# An antibody Fv against Enterocin A Immunity

The starting design was an antibody Fv that sat on its target, Enterocin A Immunity, mainly through CDR-H2 and the adjoining framework. None of these binders was made or tested, so both the structures and the binding effects are predictions.

Target sequence: MKDIKILKTQYQILLDNLIHYGDKSNIPQIQTIKYILNLLDSNPDMTQIKTMNESLYPPRGGLGEFYVWDDDYDKRIDLNEPIDKAKSITWEILMKD

Starting design: VH: QVQLQQPGAELVKPGASVKLSCKASGYISPKDEIHWVKQRPGRGLEWIGRIALNGFNRKYNEKFKSKATLTVDKPSSTAYMQLSSLTSEDSAVYYCARDGSGKEGAMGYWGQGTTLTVSS VL: QAVVTQESALTTSPGETVTLTCRSSTGAITDSHNLNWVQEKPDHLFTGLIGGISNRLPGVPARFSGSLIGDKAALTITGAQTEDEAIYFCALEIYGHWVFGGGTKLTVL

Here is the predicted structure of the unmutated complex.
Amino acid sequence: MKDIKILKTQYQILLDNLIHYGDKSNIPQIQTIKYILNLLDSNPDMTQIKTMNESLYPPRGGLGEFYVWDDDYDKRIDLNEPIDKAKSITWEILMKD
Amino acid sequence: QVQLQQPGAELVKPGASVKLSCKASGYISPKDEIHWVKQRPGRGLEWIGRIALNGFNRKYNEKFKSKATLTVDKPSSTAYMQLSSLTSEDSAVYYCARDGSGKEGAMGYWGQGTTLTVSS
Amino acid sequence: QAVVTQESALTTSPGETVTLTCRSSTGAITDSHNLNWVQEKPDHLFTGLIGGISNRLPGVPARFSGSLIGDKAALTITGAQTEDEAIYFCALEIYGHWVFGGGTKLTVL
């Protein structure tokens, strides 16, 4: 229950940042996150969501390579802090078993 | 007191793949980034890419995008670089390096390097 | 294609002040850039000296300092020691990629 609310918030953060800063190569992750959010609004299968979360991090591309670049180091850290946190929190909740 | 441990040498045949390891020890943050650097005599240093020890935030030099794959084993704090379709041009010393403060992205701490020899 | 340029070699003597420079083909190096100085001693012994233009890393002797001089980054060794004979690389983060200079061989005679 509490985890579902946290997951919804963090996936929404990821989705918003992918839409704003991402490119064409991130469309699969955008579609997957939209589907996860729909499942979290209903009777979610957490095993299915875990599998879908894993699919966001392929060996090449995916969320593992999604990072907002800015030449100003301080600005870059500020832009990426919520993204890094969302990746970590969703991973921790879903993958800790 | 961070240390980066790399194997000293690898000998492989052309066309094969190799997976080079870089084990971080000491105080380790999941956000710490491991950089990979190639050194050949007379060719200077080439940055290959980076990955955070939490396995996220991978970035590759476009020159190495099809050659190198960066991964992390999070429980052991070990970064890996797999090099594929090896040729003699891949013979080099490969270093891993970590930032010295975690904030500046500085490559302050370096491993001793793995000497890769690709020989038929 | 970004190119980072350093002097190929410099010679100094013990006790002298020497300055190594680092220039980018993409424009002026500024304090918003992320630039490192790294020392290579014999047997592939690499040690970071300076991060973020001027931040001396822990354990680095005070004689090493980083700065900006005009459009270039600079590493200054004030009172060079014979043990400072090494190759010095600058590395600049440009558009999310790190680019190394060719390295400066410093000889201390």
């Amino acid at each position: 229950m509490k985890d579902i609310k946290i997951l919804k918030t963090q996936y929404q953060i990821l989705l918003d940042n992918l839409i704003h800063y991402g490119d064409k190569s991130n469309i699969p992750q955008i579609q997957t996150i939209k589907y996860i959010l729909n499942l979290l609004d209903s009777n979610p299968d957490m095993t299915q969501i875990k599998t879908m979360n894993e699919s966001l991090y392929p060996p090449r591309g995916g969320l593992g390579e999604f990072y907002v670049w800015d030449d100003d180091y301080d600005k870059r850290i500020d832009l990426n802090e919520p993204i890094d946190k969302a990746k970590s929190i969703t991973w921790e909740i879903l993958m800790k078993d | 007191q961070v240390q980066l441990q790399q194997p000293g040498a690898e000998l492989v045949k052309p066309g094969a793949s190799v997976k080079l390891s870089c084990k971080a020890s000491g105080y380790i943050s999941p956000k710490d980034e491991i950089h990979w650097v190639k050194q050949r005599p007379g060719r200077g240093l080439e940055w290959i890419g980076r990955i955070a020890l939490n396995g996220f935030n991978r970035k590759y030099n476009e020159k190495f995008k099809s050659k190198a794959t960066l991964t992390v084993d999070k429980p052991s704090s070990t970064a890996y670089m797999q090099l594929s379709s090896l040729t003699s041009e891949d013979s080099a010393v490969y270093y891993c390096a970590r930032d010295g403060s975690g904030k500046e992205g500085a490559m302050g701490y370096w491993g001793q390097g793995t000497t890769l020899t690709v020989s038929s | 294609q970004a190119v980072v340029t350093q002097e190929s070699a410099l010679t100094t003597s013990p006790g002298e002040t020497v300055t190594l420079t680092c220039r980018s083909s993409t424009g002026a190096i500024t304090d918003s850039h992320n630039l490192n100085w790294v020392q290579e001693k014999p047997d592939h012994l690499f040690t970071g000296l300076i991060g973020g233009i001027s931040n001396r890393l822990p354990g680095v002797p005070a004689r090493f300092s980083g700065s900006l001089i005009g459009d270039k980054a600079a590493l200054t060794i004030t009172g060079a020691q014979t043990e400072d004979e090494a190759i010095y690389f600058c590395a600049l983060e440009i558009y999310g990629h790190w680019v190394f200079g060719g390295g400066t061989k410093l000889t201390v005679l």

Numbering is sequential along each chain; binder residues carry VH or VL, and unprefixed residues are the target's. VH F56 lay against Y57, K87 and W91, while VH N57 hydrogen-bonded to D84 and K87. VH R58 reached into the stretch from P58 to E65, and the framework held R60. Further along, VH R50 and VH K59 rested on W69, CDR-H3 met Y73, and VL E93 formed a salt bridge with R76.

## The Y73 edge and the CDR-H2 strand

Trial 1, VH G105F/VL N34G, was predicted to impair binding. Both original residues had only grazed Y73, and the variant could not be placed reliably, so the contacts explain little. Removing one glycine and introducing another may have disturbed the loops.

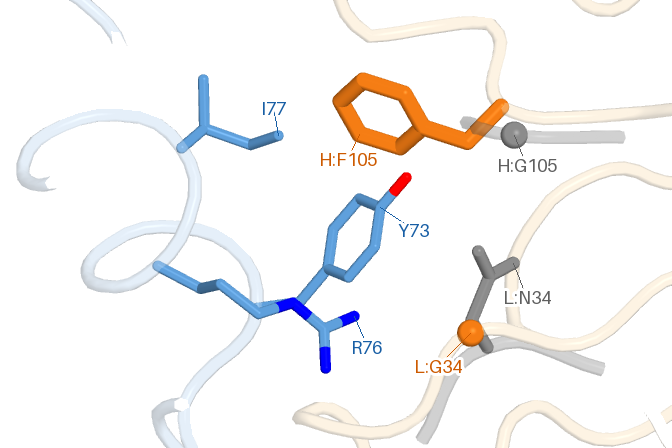
VH G105F/VL N34G near Y73, R76 and I77, with old side chains gray, new ones orange and target residues blue. In every panel, a dashed line is a polar contact in that particular model; a bond that most other predictions lack is treated as absent in the text.

Trial 2, VH N57P/VL E93T, came out as a far worse predicted binder. VH N57 had bonded to D84, K87 and the G64 backbone while leaning on Y67, and VL E93 had paired with R76. No dependable pose remained. Proline lacks both a backbone NH and a polar side chain, and threonine cannot make a salt bridge, so either change could have been responsible.

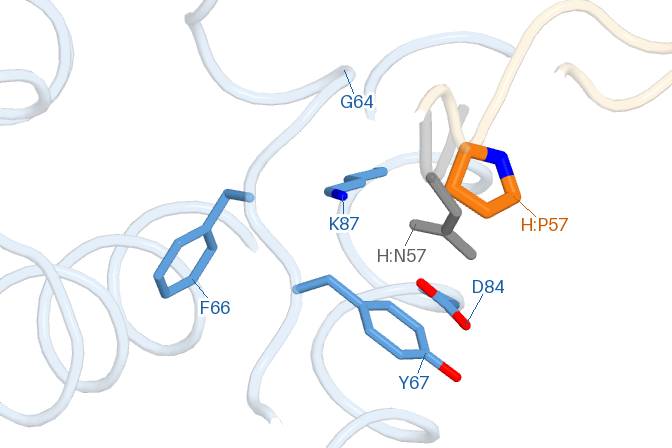
VH N57P with G64, Y67, D84 and K87.

Modelling VH K59L/VH E104F in trial 3 suggested poorer binding. VH K59 had rested on W69, and VH E104 had bonded to Y73 through its backbone. Two charged residues became hydrophobic at once, and without a trustworthy pose the cost could not be assigned to either.

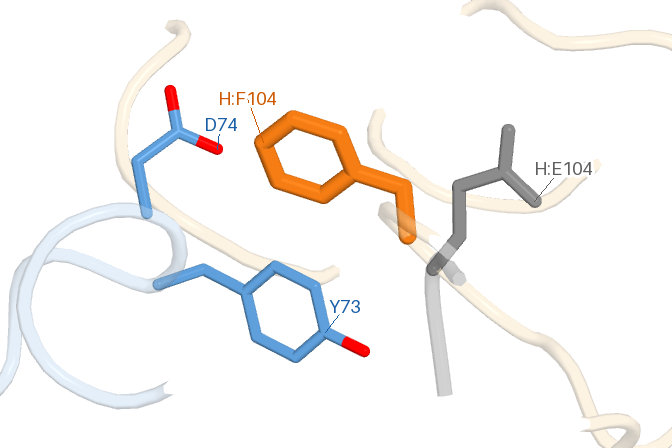
VH E104F beside Y73 and D74.

In trial 4, the VH R58T/VL S32F variant, predicted recognition was far poorer than in the current lead, still the starting design. The arginine had hydrogen-bonded to the backbones of P58, P59 and G61 and formed a salt bridge with E65, whereas VL S32 had just brushed D71, D72 and Y73. The variant found no clear seat. Threonine was probably too short to replace arginine, though the added VL ring may also have interfered.

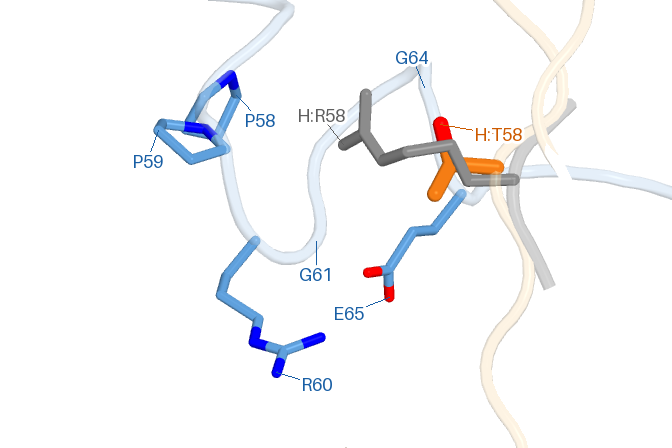
VH R58T with P58, P59, G61, G64 and E65.

The prediction for trial 5, VH R58Y/VL Y95G, was a gain in binding. Tyrosine kept the bond to the P58 backbone, the main-chain pairing with G64 and the packing against G64 and E65, but gave up the salt bridge and the bonds to P59 and G61. VL position 95 traded a slight contact with D71 for one with W69.

The neighbours also shifted. VH F56 reached S88, VH Y60 exchanged its packing against E65 for hydrogen bonds to P59 and E65, and VH N57 lost its backbone bond to G64. The strand may have settled more favorably, although neither change was tried alone. Both were carried forward as the current lead.

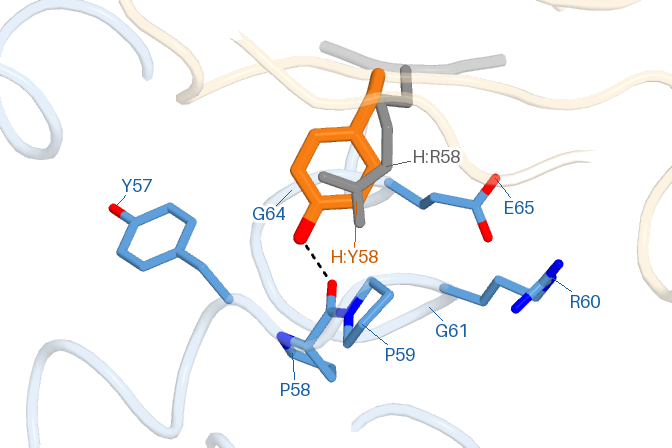
VH R58Y with P58, P59, G61, G64 and E65.

## CDR-H3 and the surface from Y57 to W91

Trial 6, VH G102S, left predicted binding about where it was. The glycine's backbone had bonded to Y73, while serine made no lasting contact, which suggests that this bond contributed little. The change was not kept.

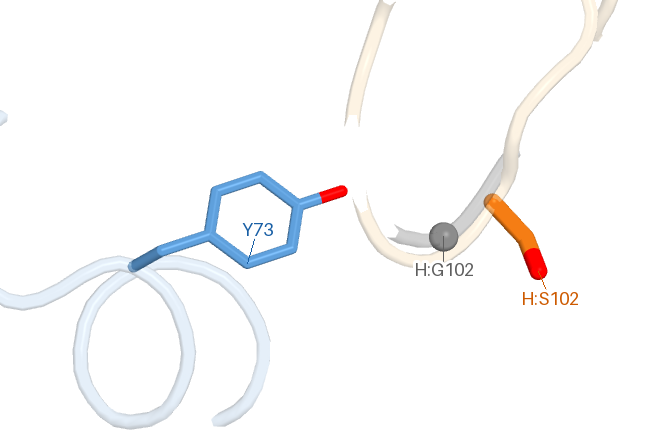
VH G102S beside Y73.

Trial 7, VH Y58M/VL I94L, was computed to be a much worse binder. VL I94 had only skimmed W69, while VH Y58 had engaged P58, G64 and E65. The variant had no reliable pose. Methionine lacks tyrosine's ring and hydroxyl, making it the likelier cause, though the pairing leaves that unproven.

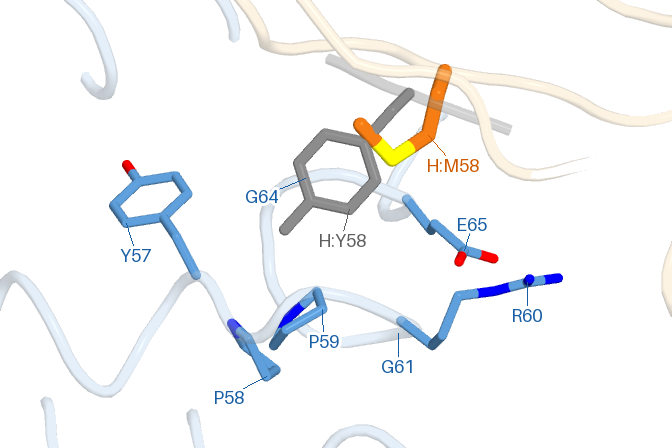
VH Y58M with P58, G64 and E65.

Modelling VH N57F alone in trial 8 pointed to poorer binding. Phenylalanine replaced the hydrogen bonds to D84 and K87 with packing against Y67. VH K31 picked up a salt bridge with D84 and VH Y58 met P59 and R60, but VH Y60 lost its bond to E65 and VL S32 left D72. In this background, the new contacts apparently did not repay the lost ones.

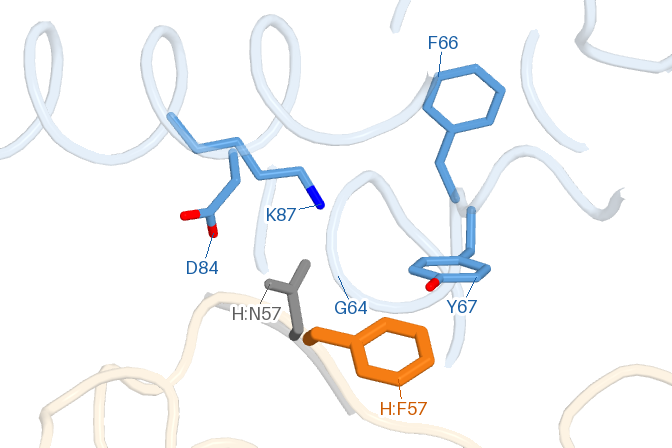
VH N57F with Y67, D84 and K87.

With VH F56S/VH G102S in trial 9, predicted recognition fell far below that of the current lead. VH F56 had covered Y57, K87, S88 and W91, VH G102 had bonded to Y73, and no convincing pose survived their replacement. Since VH G102S alone was about neutral, the likely cause was putting a small polar residue against the two aromatic rings and the lysine's aliphatic stem.

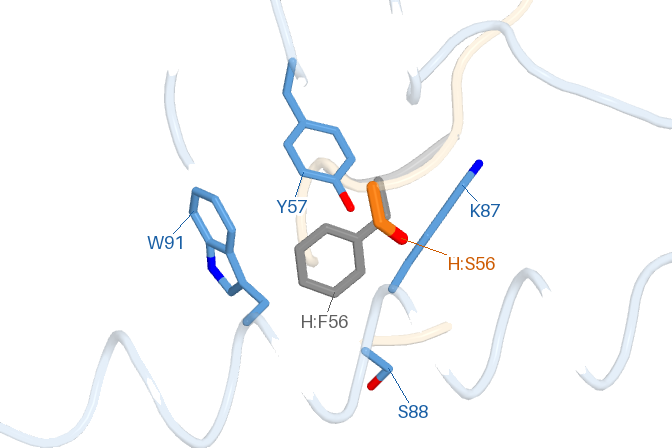
VH F56S with Y57, K87, S88 and W91.

The call for trial 10, VH F56G/VH Y58S, was a large predicted loss. The two rings had served the Y57 and W91 patch and the P58 to E65 stretch, and without them the Fv could not be placed with confidence. Glycine and serine presumably left both sites underfilled.

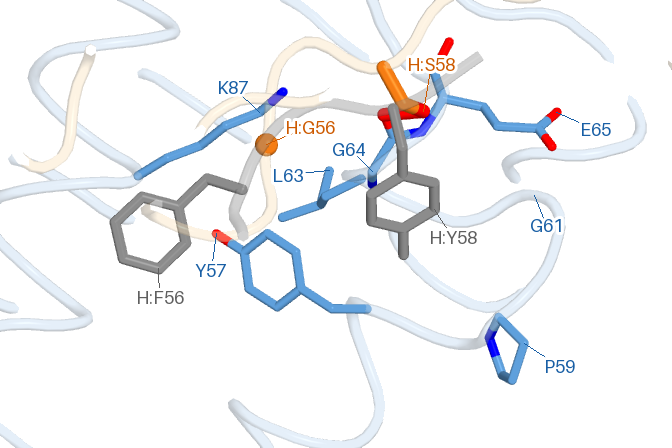
VH F56G/VH Y58S with Y57, P59, G64, E65 and K87.

Trial 11, VH Y58H/VL S32F, was predicted to impair binding severely. In the current lead, VL S32 lay against D72 and paired with the Y73 backbone, where a bulky ring might not fit. Histidine, though aromatic, may have been too short to make tyrosine's bond to P58. With no settled pose, both explanations stayed open.

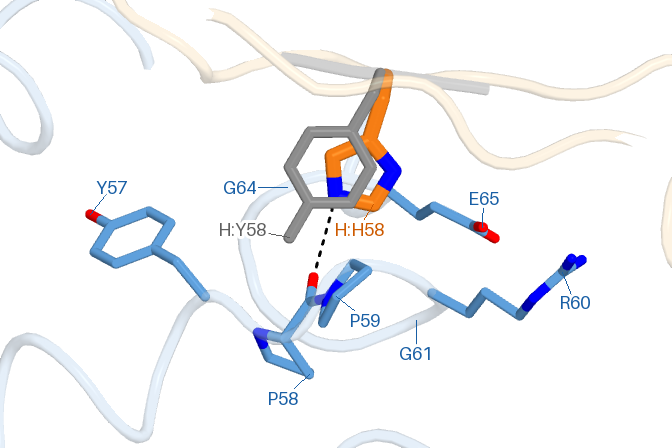
VH Y58H with P58, G64 and E65.

## CDR-L3 at Y67 and W69

Trial 12, VH E104I/VL G96A, came out as a better predicted binder. VL G96 had hardly reached W69, whereas alanine packed against both Y67 and W69. VH E104 had no persistent contact by this point, and isoleucine only brushed Y73. A methyl group meeting two aromatic residues is the more visible explanation, but the changes were not separated. Both joined the current lead.

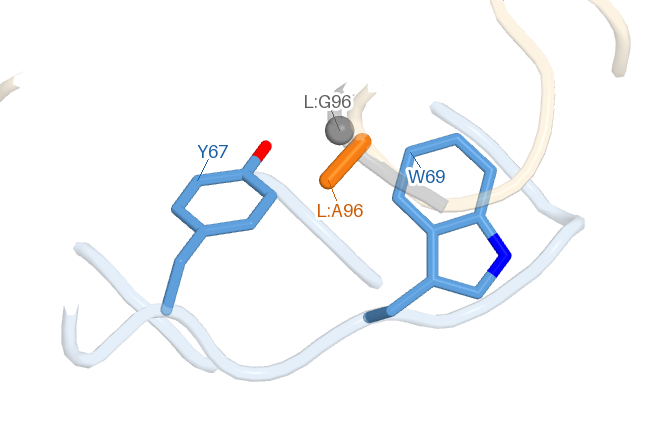
VL G96A with Y67 and W69.

## CDR-H2 and the surrounding loops

Modelling VH F56L in trial 13 suggested much better binding. Leucine kept the packing against Y57, K87 and W91, let go of S88, and made a backbone hydrogen bond to K87 that the current lead lacked. VH Y58 also gained contact with R60. The smaller, branched hydrophobe may have let the strand sit more snugly, although these modest shifts only partly explain so large a gain. This variant became the current lead.

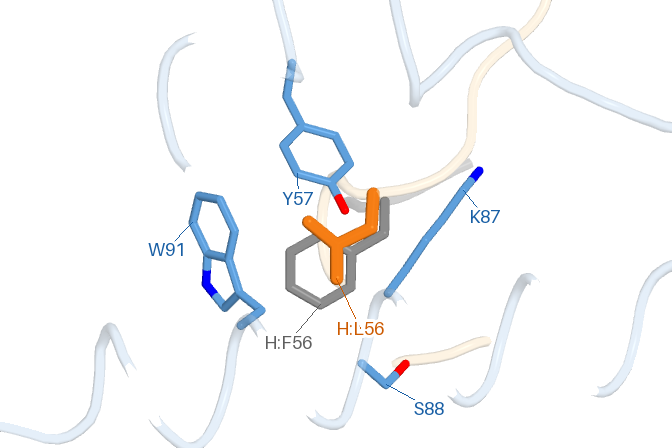
VH F56L with Y57, K87, S88 and W91.

In trial 14, the VH G102D variant, predicted recognition roughly equalled that of the current lead. Neither glycine nor aspartate held a steady contact with the target, so the added charge probably had little to interact with. Glycine was retained.

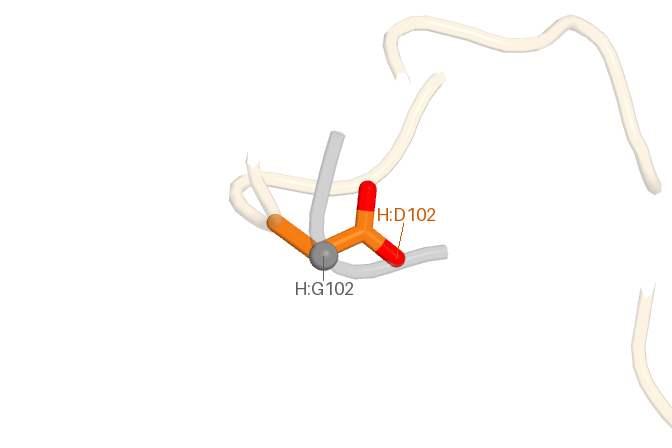
VH G102D, with no target residue near enough to be drawn.

The prediction for trial 15, VH Y58L, was a large loss of binding. Tyrosine had bonded to P58 and G64 and lain against R60, G64 and E65, and the leucine variant had no credible pose. This single change suggests that hydrophobicity was not enough here, and that the site needed length and a hydrogen-bond donor at the tip.

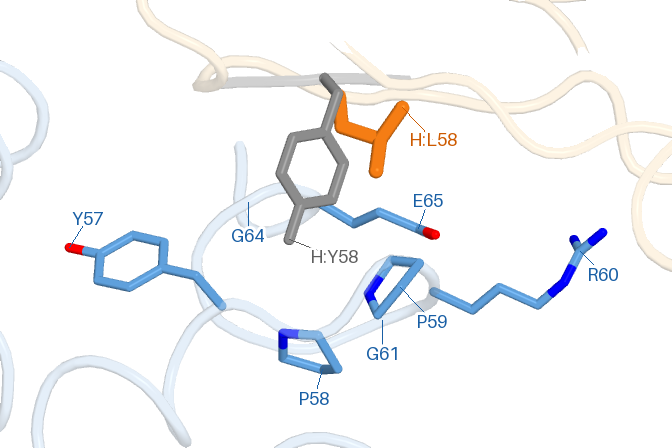
VH Y58L with P58, R60, G64 and E65.

Trial 16, VH N57F/VL S32G, hardly moved predicted binding. Phenylalanine traded a hydrogen bond to K87 for packing against Y67, and glycine kept the backbone pairing with Y73 but lost D72. VH Y58 also lost R60, and VH K59 and VH Y60 lost contacts with E65. VH N57F may have cost less than in trial 8 because the asparagine no longer bonded to D84, or VL S32G may have compensated. Neither change was kept.

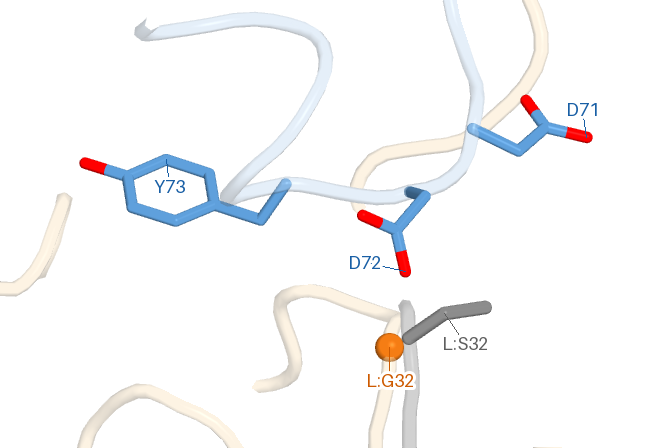
VL S32G with D71, D72 and Y73.

## The whole interface

The best design came from trial 13 and carried VH F56L/R58Y/E104I and VL Y95G/G96A. It was predicted to bind far better than the starting design, with a confidently modelled interface.

Final design: VH: QVQLQQPGAELVKPGASVKLSCKASGYISPKDEIHWVKQRPGRGLEWIGRIALNGLNYKYNEKFKSKATLTVDKPSSTAYMQLSSLTSEDSAVYYCARDGSGKIGAMGYWGQGTTLTVSS VL: QAVVTQESALTTSPGETVTLTCRSSTGAITDSHNLNWVQEKPDHLFTGLIGGISNRLPGVPARFSGSLIGDKAALTITGAQTEDEAIYFCALEIGAHWVFGGGTKLTVL

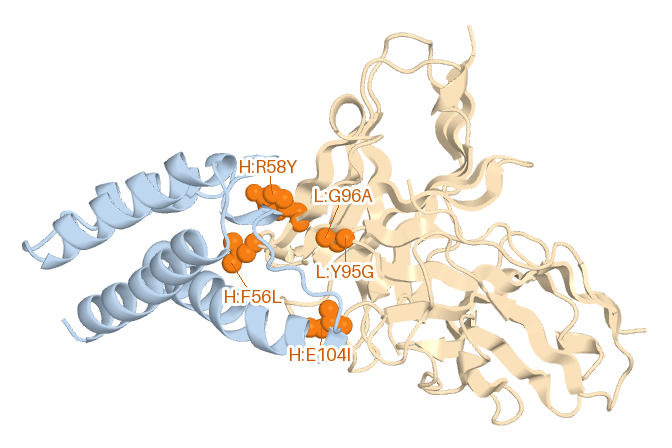
The final complex, with the target pale blue, the binder pale orange and the side chains that differ from the start as orange spheres.

The predictions favored an interface carried by CDR-H2, with framework residues VH Y60, VH K65, VH A68 and VH T69 gathered around R60. VH position 56 needed a hydrophobic side chain against Y57, K87 and W91, and leucine did better than phenylalanine. VH position 58 suited a long side chain able to donate a hydrogen bond to the P58 backbone, as tyrosine and arginine did. Between them, VH N57 was the safest choice beside K87. On VL, the favored design placed a small alanine at position 96 against Y67 and kept VL E93 paired with R76, though neither was examined alone. VH position 102 tolerated serine or aspartate without benefit.

The predictions argued against very small residues at VH 56 and against leucine at VH 58. On the less direct evidence of paired changes, they also disfavored threonine, serine, methionine or histidine at VH 58, proline at VH 57 and phenylalanine at VL 32.